What is the target, and what sits on it at the outset? The target is a C6 domain-containing protein from the nematode Caenorhabditis, and the chain used here may be only one domain of it. The binder is a small helical protein of 74 residues. Every structure and every outcome described here is computed, not measured: likely, but unverified.

The target's sequence is: MRILILLFPFLARFSDTCAPTRSATPIVCACATSEVALLYRIDGSEGGAEAIQPLGAVTQSDANNCPTTYSITCPAPADNPTAPVSYIFQDQLSGPIVGVDVINLNCTDGNWLYLDAQNGQSLVVSVSCQWAPP

The starting binder's sequence is: QSKYEQIFRLIKILAKQFGKKGFIKNIRVKNKKLLKEMINALEYWLKKNSKKGKKNKKERKEFKELLEELKKKA

Predicted complex (target, then binder):
């Protein structure tokens, strides 16, 4: 009778430990949204351009709550909602992107990539937004 | 007409920022309606400036080349 009583408290303490020990190990995500600078700036000096603040949101995550899709919007100005806006990446070699409401960056091997069917994948480390006011 | 002037100014700004050849090669227009509007804006500007003689001859040639490249994308 005394041996059986000691075994019950012993078993109960061990059966609830797996979840807490797993939570002590930090998850390191392959990509972070901080790796993409959202820049409020003009990327030239010609005049007539106006900067737009890029807006970022995680729109997809994996099972570990790590971001897998980072969506970036260059919102048209409220008083010109149909104005064309341009998305500009850090190197300008990827060209300006126009005619989309959002660009989606995919996490691949620790990098944020923009997929273009004609130009393949482009590494993105910054986005700026511009338009030409009336 | 003021929409075409706005679109042309955006084209001019981006072409100067990226360089003419870089802009022509790398511009990504992701909306067919906008592509048509950009083509129309360039045609409008070229028509408006067609009788300027030497005054903006280099610029007219550059935008004529851009127009032809955008039409290939349409």
């Amino acid at each position: 009778m005394r041996i059986l009583i000691l075994l019950f408290p012993f078993l109960a303490r061990f059966s609830d430990t797996c979840a807490p020990t797993r939570s002590a190990t930090p998850i390191v995500c392959a990509c972070a949204t901080s790796e993409v600078a959202l820049l409020y700036r003009i990327d030239g000096s010609e005049g007539g351009a106006e900067a737009i603040q890029p807006l970022g949101a995680v729109t997809q995550s994996d099972a570990n709550n790590c971001p897998t899709t980072y969506s970036i919007t260059c919102p048209a100005p409220a008083d010109n909602p149909t104005a064309p806006v341009s998305y500009i990446f850090q190197d300008q070699l990827s060209g300006p992107i126009v005619g989309v409401d959002v660009i989606n960056l995919n996490c691949t091997d620790g990098n944020w990539l923009y997929l273009d069917a004609q130009n393949g994948q482009s590494l993105v480390v910054s986005v700026s937004c511009q338009w030409a006011p009336p | 007409q003021s929409k075409y002037e706005q679109i042309f100014r955006l084209i001019k700004i981006l072409a100067k920022q990226f360089g003419k050849k870089g802009f022509i090669k790398n511009i990504r227009v992701k909306n067919k309606k906008l592509l048509k509007e950009m083509i129309n804006a360039l045609e409008y500007w070229l028509k408006k400036n067609s009788k300027k003689g030497k005054k903006n001859k280099k610029e007219r040639k550059e935008f004529k080349e851009l127009l032809e490249e955008l039409k290939k994308k349409a």

How does the starting design sit? Its first helix lies along the target, with the side chains of Gln6 and Arg9 hydrogen-bonding to the backbone of the target's Ala132 and Pro133. Further along the same helix, Leu10 packs against the target's Pro84, Ile13 against Gly48 and Ala49, Leu14 against Ser86 and Pro96, and Phe18 against Ile88, Gln92, Gly95 and Pro96. Lys16 forms a salt bridge with the target's Glu46, and Gln17 hydrogen-bonds to Gln130. Helix 2 adds Phe23, on Pro96, and Asn26, which bonds to the backbone of Leu93. A loop then runs beside the target, where the backbones of binder residues 28 and 30 hydrogen-bond to those of Pro96 and Val98, while the side chains of Arg28 and Lys30 both pair with Asp116. Leu34, in helix 3, packs on Pro84 and Val98. This design is the first parent; each candidate below is compared with the parent of its moment.

The first candidate carries the edit Phe18 to Trp. The old ring, in helix 1, packs on the target's Ile88, Gln92, Gly95 and Pro96. For binding to the target, is this candidate an upgrade or a downgrade?

A downgrade, by prediction, and a plain one; the parent stays. Trp18 still packs on Ile88, Gly95 and Pro96 and gains a hydrogen bond to the backbone of Gly95, but it loses Gln92. Nearby, Gln17 lets go of Gly44 and Leu34 of Pro84, while Ile27 gains Val98. The larger ring probably fits this spot less neatly than Phe does, and the new bond does not make up for it.

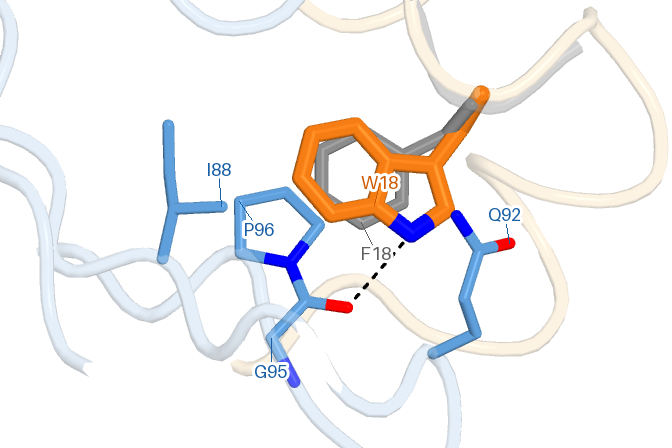
Phe18 to Trp, with the old side chain in gray, the new one in orange and the target's Ile88, Gln92, Gly95 and Pro96 in blue. The close-ups each come from a single predicted structure, whose polar contacts are dashed; the text goes by what most predictions agree on, which may be fewer bonds.

The next edit is Arg28 to Gln, in the loop. Arg28 packs on the target's Ile97, Asp116 and Asn119 and forms a salt bridge with Asp116, while its backbone bonds to Pro96 and Val98. Is the candidate predicted to strengthen or weaken binding to the target?

Predicted to strengthen it, plainly, so Gln28 is carried forward in the new parent. The backbone bonds remain, as does packing on Ile97 and Asp116; the salt bridge and the touch on Asn119 go, and Gln17 loses Gly44. A lost salt bridge would not normally suggest a gain. One possible reason is that a neutral polar side chain pays less than a charged one to give up water, while Lys30 still answers Asp116.

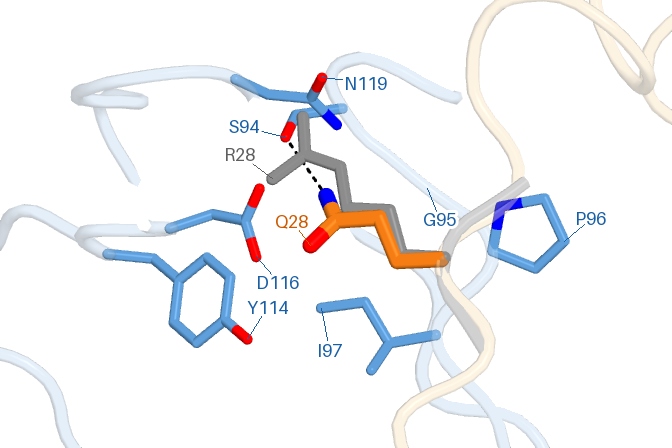
Arg28 to Gln, shown with the target's Ser94, Gly95, Pro96, Ile97, Tyr114, Asp116 and Asn119.

Now take Leu14 to His. Leu14 sits mid-helix 1, its greasy side chain against the target's Ser86 and Pro96. Does this candidate still hold onto the target as well as before?

No, it is predicted to hold on much less well, and the parent is kept. His14 hydrogen-bonds to Ser86 and packs on Pro96 and Gln130, so on paper it has more partners than Leu14 had. The likely trouble is polarity: a ring that prefers water replaces an apolar side chain in a packed spot, and one hydrogen bond seems not to repay that.

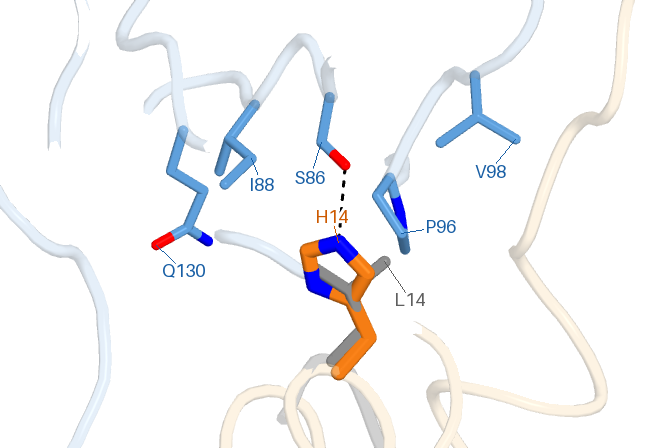
Leu14 to His, shown with the target's Ser86, Ile88, Pro96, Val98 and Gln130.

In helix 2, the edit is Asn26 to Arg. In the parent as now modelled, Asn26 makes only loose contact with the target's Gln92, Gly95, Pro96 and Asn119. Does this substitution tend to improve or spoil binding to the target?

It tends to spoil it, plainly, according to the model, and the parent stands. Arg26 is just as loosely placed, near Leu93, Gly95, Pro96 and Asn119, and Ile13 picks up Gly47. None of the target residues near Arg26 is acidic, so its charge probably finds no partner, though contacts this similar explain little.

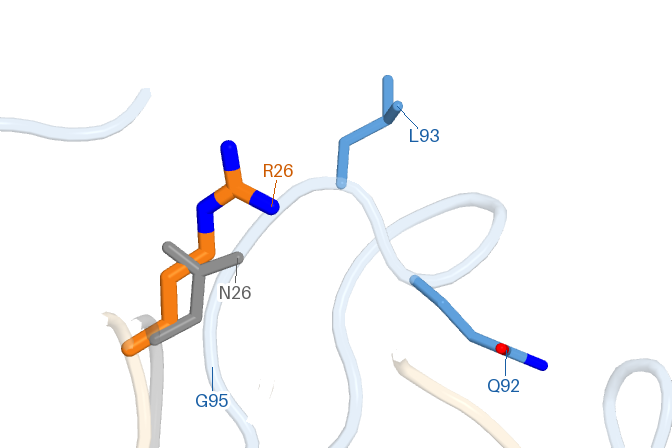
Asn26 to Arg, shown with the target's Gln92, Leu93 and Gly95.

Back in the loop, the edit is Lys30 to Ile. Lys30 packs on the target's Ile97 and Val100, forms a salt bridge with Asp116, and bonds through its backbone to Val98. Is this candidate an upgrade or a downgrade?

A large downgrade, as predicted, and the parent is unchanged. The model no longer settles on a reliable placement for the binder, so no new contacts can be read with trust. What is certain is that Ile has no charge to offer Asp116, and that loss probably matters here.

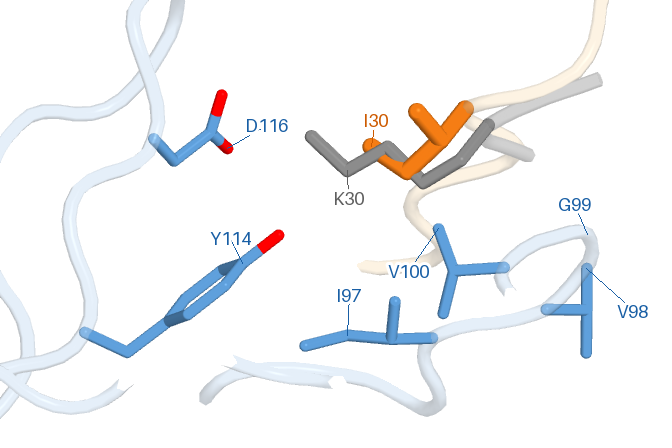
Lys30 to Ile, shown with the target's Ile97, Val98, Gly99, Val100, Tyr114 and Asp116.

Position 26 comes up again, this time as Asn26 to Met. The parent's Asn26 still has its loose contacts with Gln92, Gly95, Pro96 and Asn119. Is the candidate predicted to strengthen or weaken binding to the target?

Predicted to weaken it, plainly; Asn26 stays. Met26 brushes the same four residues plus Leu93 and Ser94, and Ile13 again gains Gly47. More neighbors bring no firm contact. Since a long charged side chain and a long apolar one both do worse, the small polar Asn may simply suit this edge better, but the contacts do not show why.

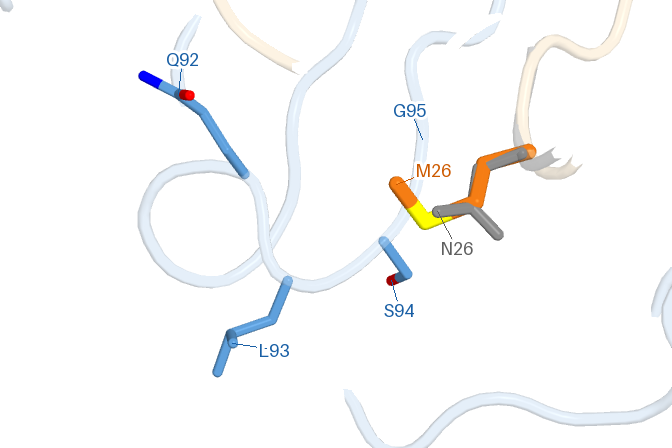
Asn26 to Met, shown with the target's Gln92, Leu93, Ser94 and Gly95.

In helix 3, the edit is Leu34 to Ala. Leu34 packs on the target's Pro84 and Val98. Does the candidate still hold onto the target as well as before?

No, it is expected to hold on far less well, and the parent remains. Ala34 only grazes Gly99. Elsewhere Gln6 moves onto Pro84 and Lys30 gains a hydrogen bond to Tyr114, yet neither compensates. The likely reason is size: Ala is too short to fill the space Leu occupies against Pro84 and Val98.

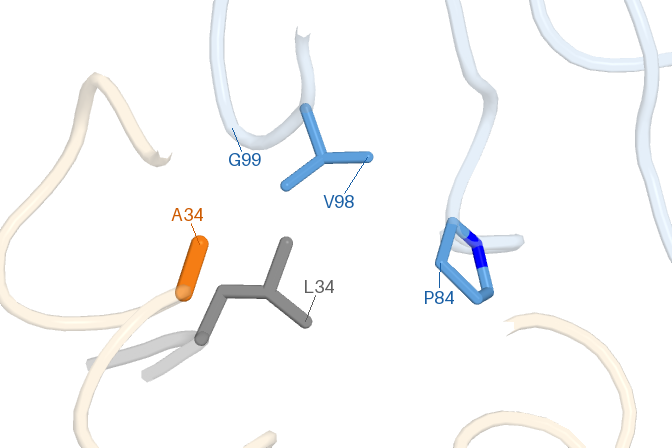
Leu34 to Ala, shown with the target's Pro84, Val98 and Gly99.

The newly acquired Gln28 is edited next, Gln28 to Trp. Gln28 packs on the target's Ile97 and Asp116, and its backbone bonds to Pro96 and Val98. Would this substitution tend to improve or spoil binding to the target?

It tends to spoil it badly, in the model's view, and Gln28 is retained. Here too the binder's placement becomes unreliable, so the new contacts cannot be described. A large, mostly apolar ring system is probably a poor match for a spot beside the charged Asp116.

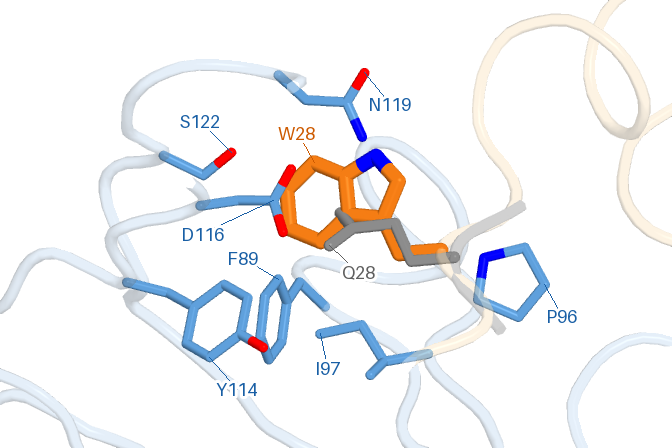
Gln28 to Trp, shown with the target's Phe89, Pro96, Ile97, Tyr114, Asp116, Asn119 and Ser122.

Near the start of helix 1, the edit is Leu10 to Trp. In the parent, Leu10 packs on the target's Pro84, Trp131 and Ala132. Upgrade or downgrade for binding to the target?

A plain downgrade, by prediction, with the parent left as it is. Trp10 keeps Pro84 and Ala132 and reaches Val98, but loses Trp131, and Gln6 gives up its hydrogen bond to the backbone of Ala132. The bulk of Trp probably disturbs its surroundings more than its extra surface helps.

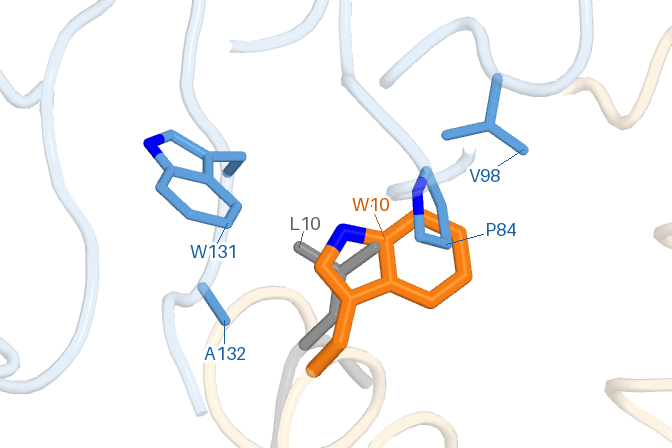
Leu10 to Trp, shown with the target's Pro84, Val98, Trp131 and Ala132.

Phe18 returns with a milder edit, Phe18 to Tyr, which adds a single hydroxyl. The old ring packs on the target's Ile88, Gln92, Gly95 and Pro96. Is binding predicted to strengthen or weaken?

Neither; predicted binding stays about the same, and the parent keeps Phe18. Tyr18 holds all four packing contacts and adds a hydrogen bond to the backbone of Ser94. The bond's benefit is probably offset by the cost of taking the hydroxyl out of water.

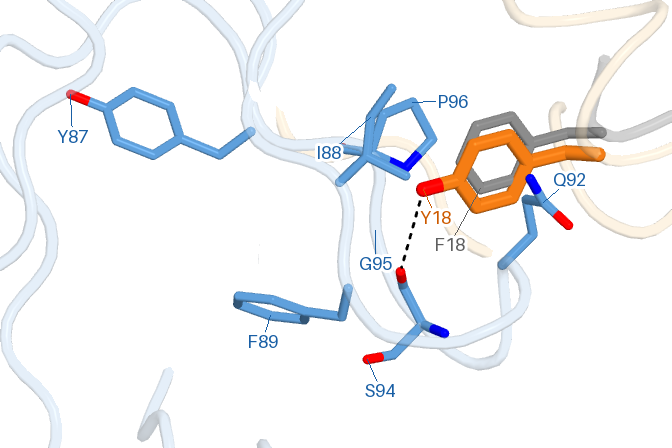
Phe18 to Tyr, shown with the target's Tyr87, Ile88, Phe89, Gln92, Ser94, Gly95 and Pro96.

Lys30 is edited again, now Lys30 to Pro. Lys30 contributes packing on Ile97 and Val100, the salt bridge with Asp116 and the backbone bond to Val98. Does this candidate hold on as well as the parent does?

No, it is predicted to hold on much less well, so Lys30 stays. Pro30 still packs on Ile97 and Val100, but the salt bridge and the backbone bond are both gone. Val29 also leaves Val98 and Asn31 leaves Gly99, while Ile27 gains Val98. Pro has neither a charge nor a backbone NH to give, which probably accounts for much of the loss.

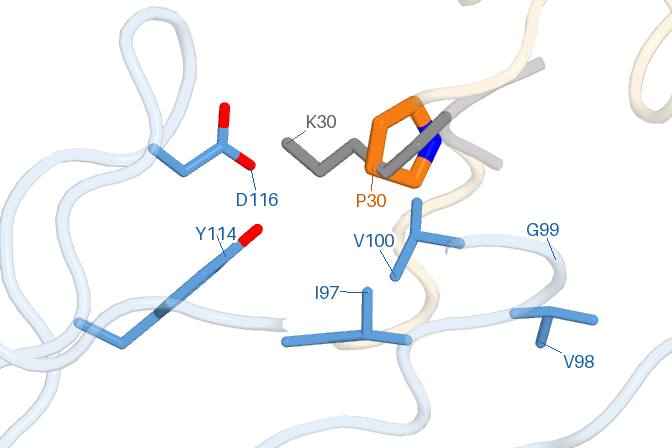
Lys30 to Pro, shown with the target's Ile97, Val98, Gly99, Val100, Tyr114 and Asp116.

What about Leu10 to Phe? The parent's Leu10 packs on the target's Pro84, Trp131 and Ala132. Please say whether this substitution tends to improve or spoil binding to the target.

It tends to improve it, plainly, by prediction, and Phe10 joins Gln28 in the new parent. Phe10 trades Trp131 and Ala132 for Val85, Ser86 and Val98 while keeping Pro84, and Asn26 regains a hydrogen bond to the backbone of Leu93. A flat, apolar ring of moderate size probably suits this largely greasy patch.

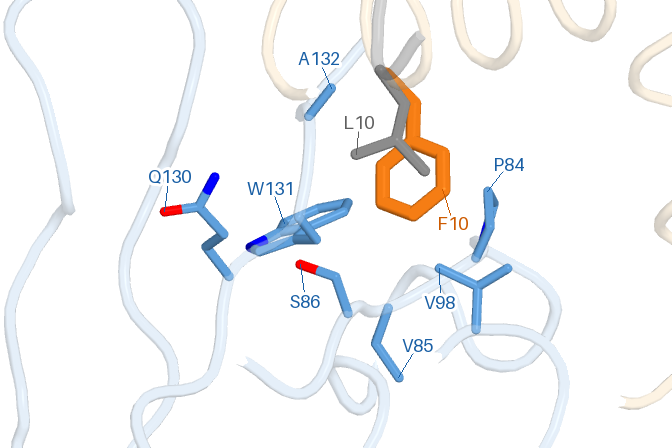
Leu10 to Phe, shown with the target's Pro84, Val85, Ser86, Val98, Gln130, Trp131 and Ala132.

With that parent, the loop is edited once more, Gln28 to Leu. Gln28 packs on the target's Ile97 and Asp116, with backbone bonds to Pro96 and Val98. An upgrade or a downgrade?

A plain downgrade, the model predicts, and Gln28 remains. Leu28 keeps every one of those contacts and adds Gln118; Lys73 gains a hydrogen bond to Gln118, and Arg9 loses Pro134. The contact list looks no poorer, so the likely difference is in kind: an apolar side chain offers Asp116 nothing polar.

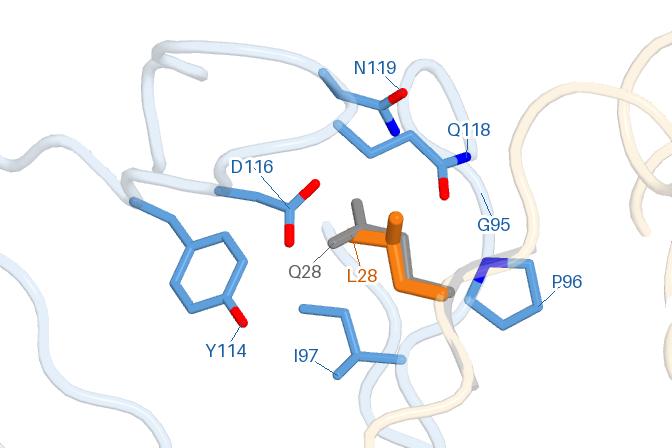
Gln28 to Leu, shown with the target's Gly95, Pro96, Ile97, Tyr114, Asp116, Gln118 and Asn119.

Helix 4 supplies the next edit, Lys61 to Glu, a full reversal of charge. Lys61 has no steady contact with the target. Is binding predicted to strengthen or weaken?

Neither; it is predicted to stay about the same, and the parent is kept. Glu61 has no steady contact either, and the only noted change is that Arg9 loses Pro134. A residue this far from the target probably has little say in binding.

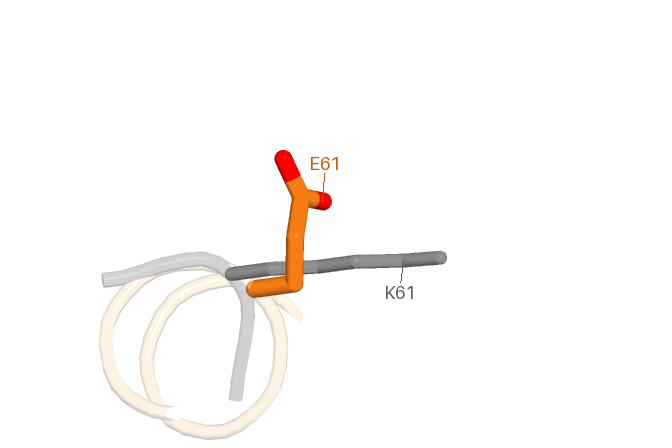
Lys61 to Glu, with no target residue close enough to be drawn.

The new ring in helix 1 now receives a hydroxyl, Phe10 to Tyr. Phe10 packs on the target's Pro84, Val85, Ser86 and Val98. Does the candidate still hold onto the target as well as before?

No, it is predicted to hold on far less well, and Phe10 stays. Tyr10 packs on Pro84, Val98 and Ala132 and hydrogen-bonds to Ser86 and to the backbone of Val85. Around it, Gln6 loses its bond to Ala132, Arg9 loses Pro134 and Leu14 loses Ser86. The added polar group probably sits poorly in an apolar patch, at a cost its two new bonds do not cover.

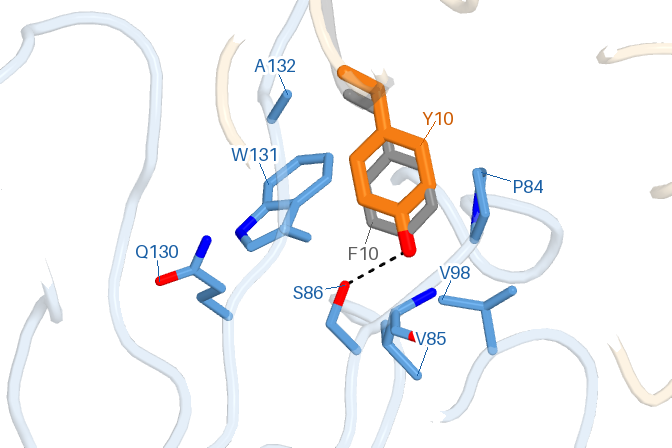
Phe10 to Tyr, shown with the target's Pro84, Val85, Ser86, Val98, Gln130, Trp131 and Ala132.

Where the loop begins, the edit is Ile27 to Val, which trims one carbon. Ile27 packs on the target's Pro96. Does this tend to improve or spoil binding to the target?

It seems to do neither, by prediction, and the parent keeps Ile27. Val27 still packs on Pro96, and Gln28 gains a hydrogen bond to the backbone of Ser94. The two side chains are close in size and equally apolar, which probably explains the small effect.

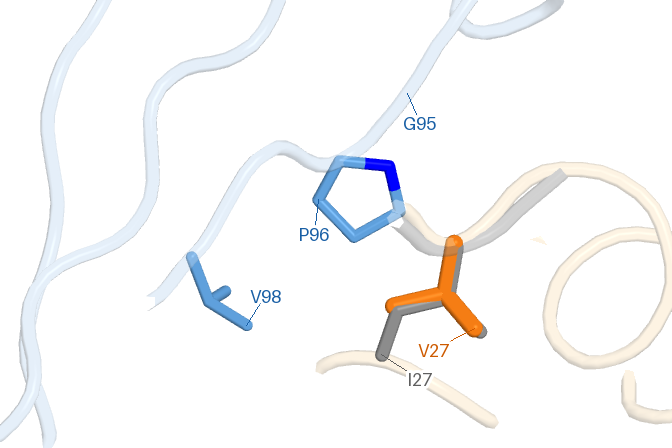
Ile27 to Val, shown with the target's Gly95, Pro96 and Val98.

In helix 2, the edit is Phe23 to Asp. Phe23 packs on the target's Pro96. Is this candidate an upgrade or a downgrade?

A plain downgrade, as predicted, and the parent stands. Asp23 has only passing contact with Gln92, Leu93 and Gly95. Helix 1 shifts as well: Gln6 gives up its bond to Ala132 for packing on Ala83 and Pro84, Ile13 swaps Glu46 for Ala132, and Leu14 loses Ser86. A small charged group probably cannot replace an apolar ring against a proline.

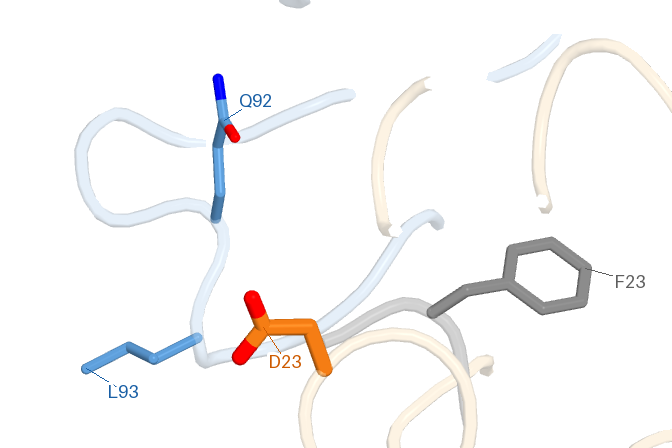
Phe23 to Asp, with the old binder laid onto the new pose and the target's Gln92 and Leu93 drawn.

Which design is best overall? The one carrying Arg28 to Gln and Leu10 to Phe, predicted to bind far better than the starting design.

The final binder's sequence is: QSKYEQIFRFIKILAKQFGKKGFIKNIQVKNKKLLKEMINALEYWLKKNSKKGKKNKKERKEFKELLEELKKKA

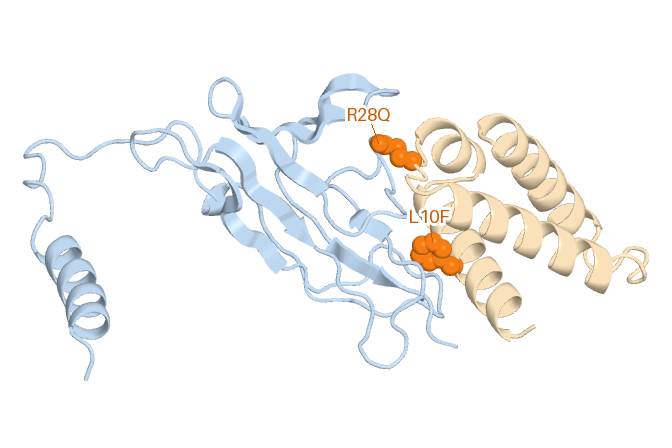
The whole final complex, with the target in pale blue, the binder in pale orange and the side chains that differ from the start as orange spheres.

What, then, does this target want from a binder? The predictions favor an apolar face on helix 1, set against Pro84, Ser86, Ile88, Pro96 and Val98 of the target. At position 10 they favor Phe, with Leu behind it; Trp does worse than Leu, and Tyr does much worse than Phe. Position 14 favors Leu over His. Position 18 accepts Phe or Tyr about equally, but not Trp. Around this face, Phe23 and Leu34 look worth keeping, though each was tested with only one replacement, and Ile or Val serves at position 27.

The loop asks for something different. Position 30 favors Lys, which pairs with Asp116 while its backbone bonds to Val98; both replacements without a charge are predicted to cost a great deal. Position 28, beside the same Asp116, favors the neutral, polar Gln over Arg, Leu and especially Trp. At position 26, Asn is favored over the longer Arg and Met, for reasons the contacts leave unclear. Position 61, away from the target, seems indifferent to charge.

What is best avoided is a polar group pushed into the greasy patch for the sake of a hydrogen bond, extra bulk where a ring already fits, and any change that takes the charge from position 30. A longer list of contacts is no guarantee either, since several candidates gain contacts and are still predicted to bind less well. The salt bridge from Lys16 to Glu46 and the bonds made by Gln6 and Arg9 were never edited directly, so their worth remains an open question.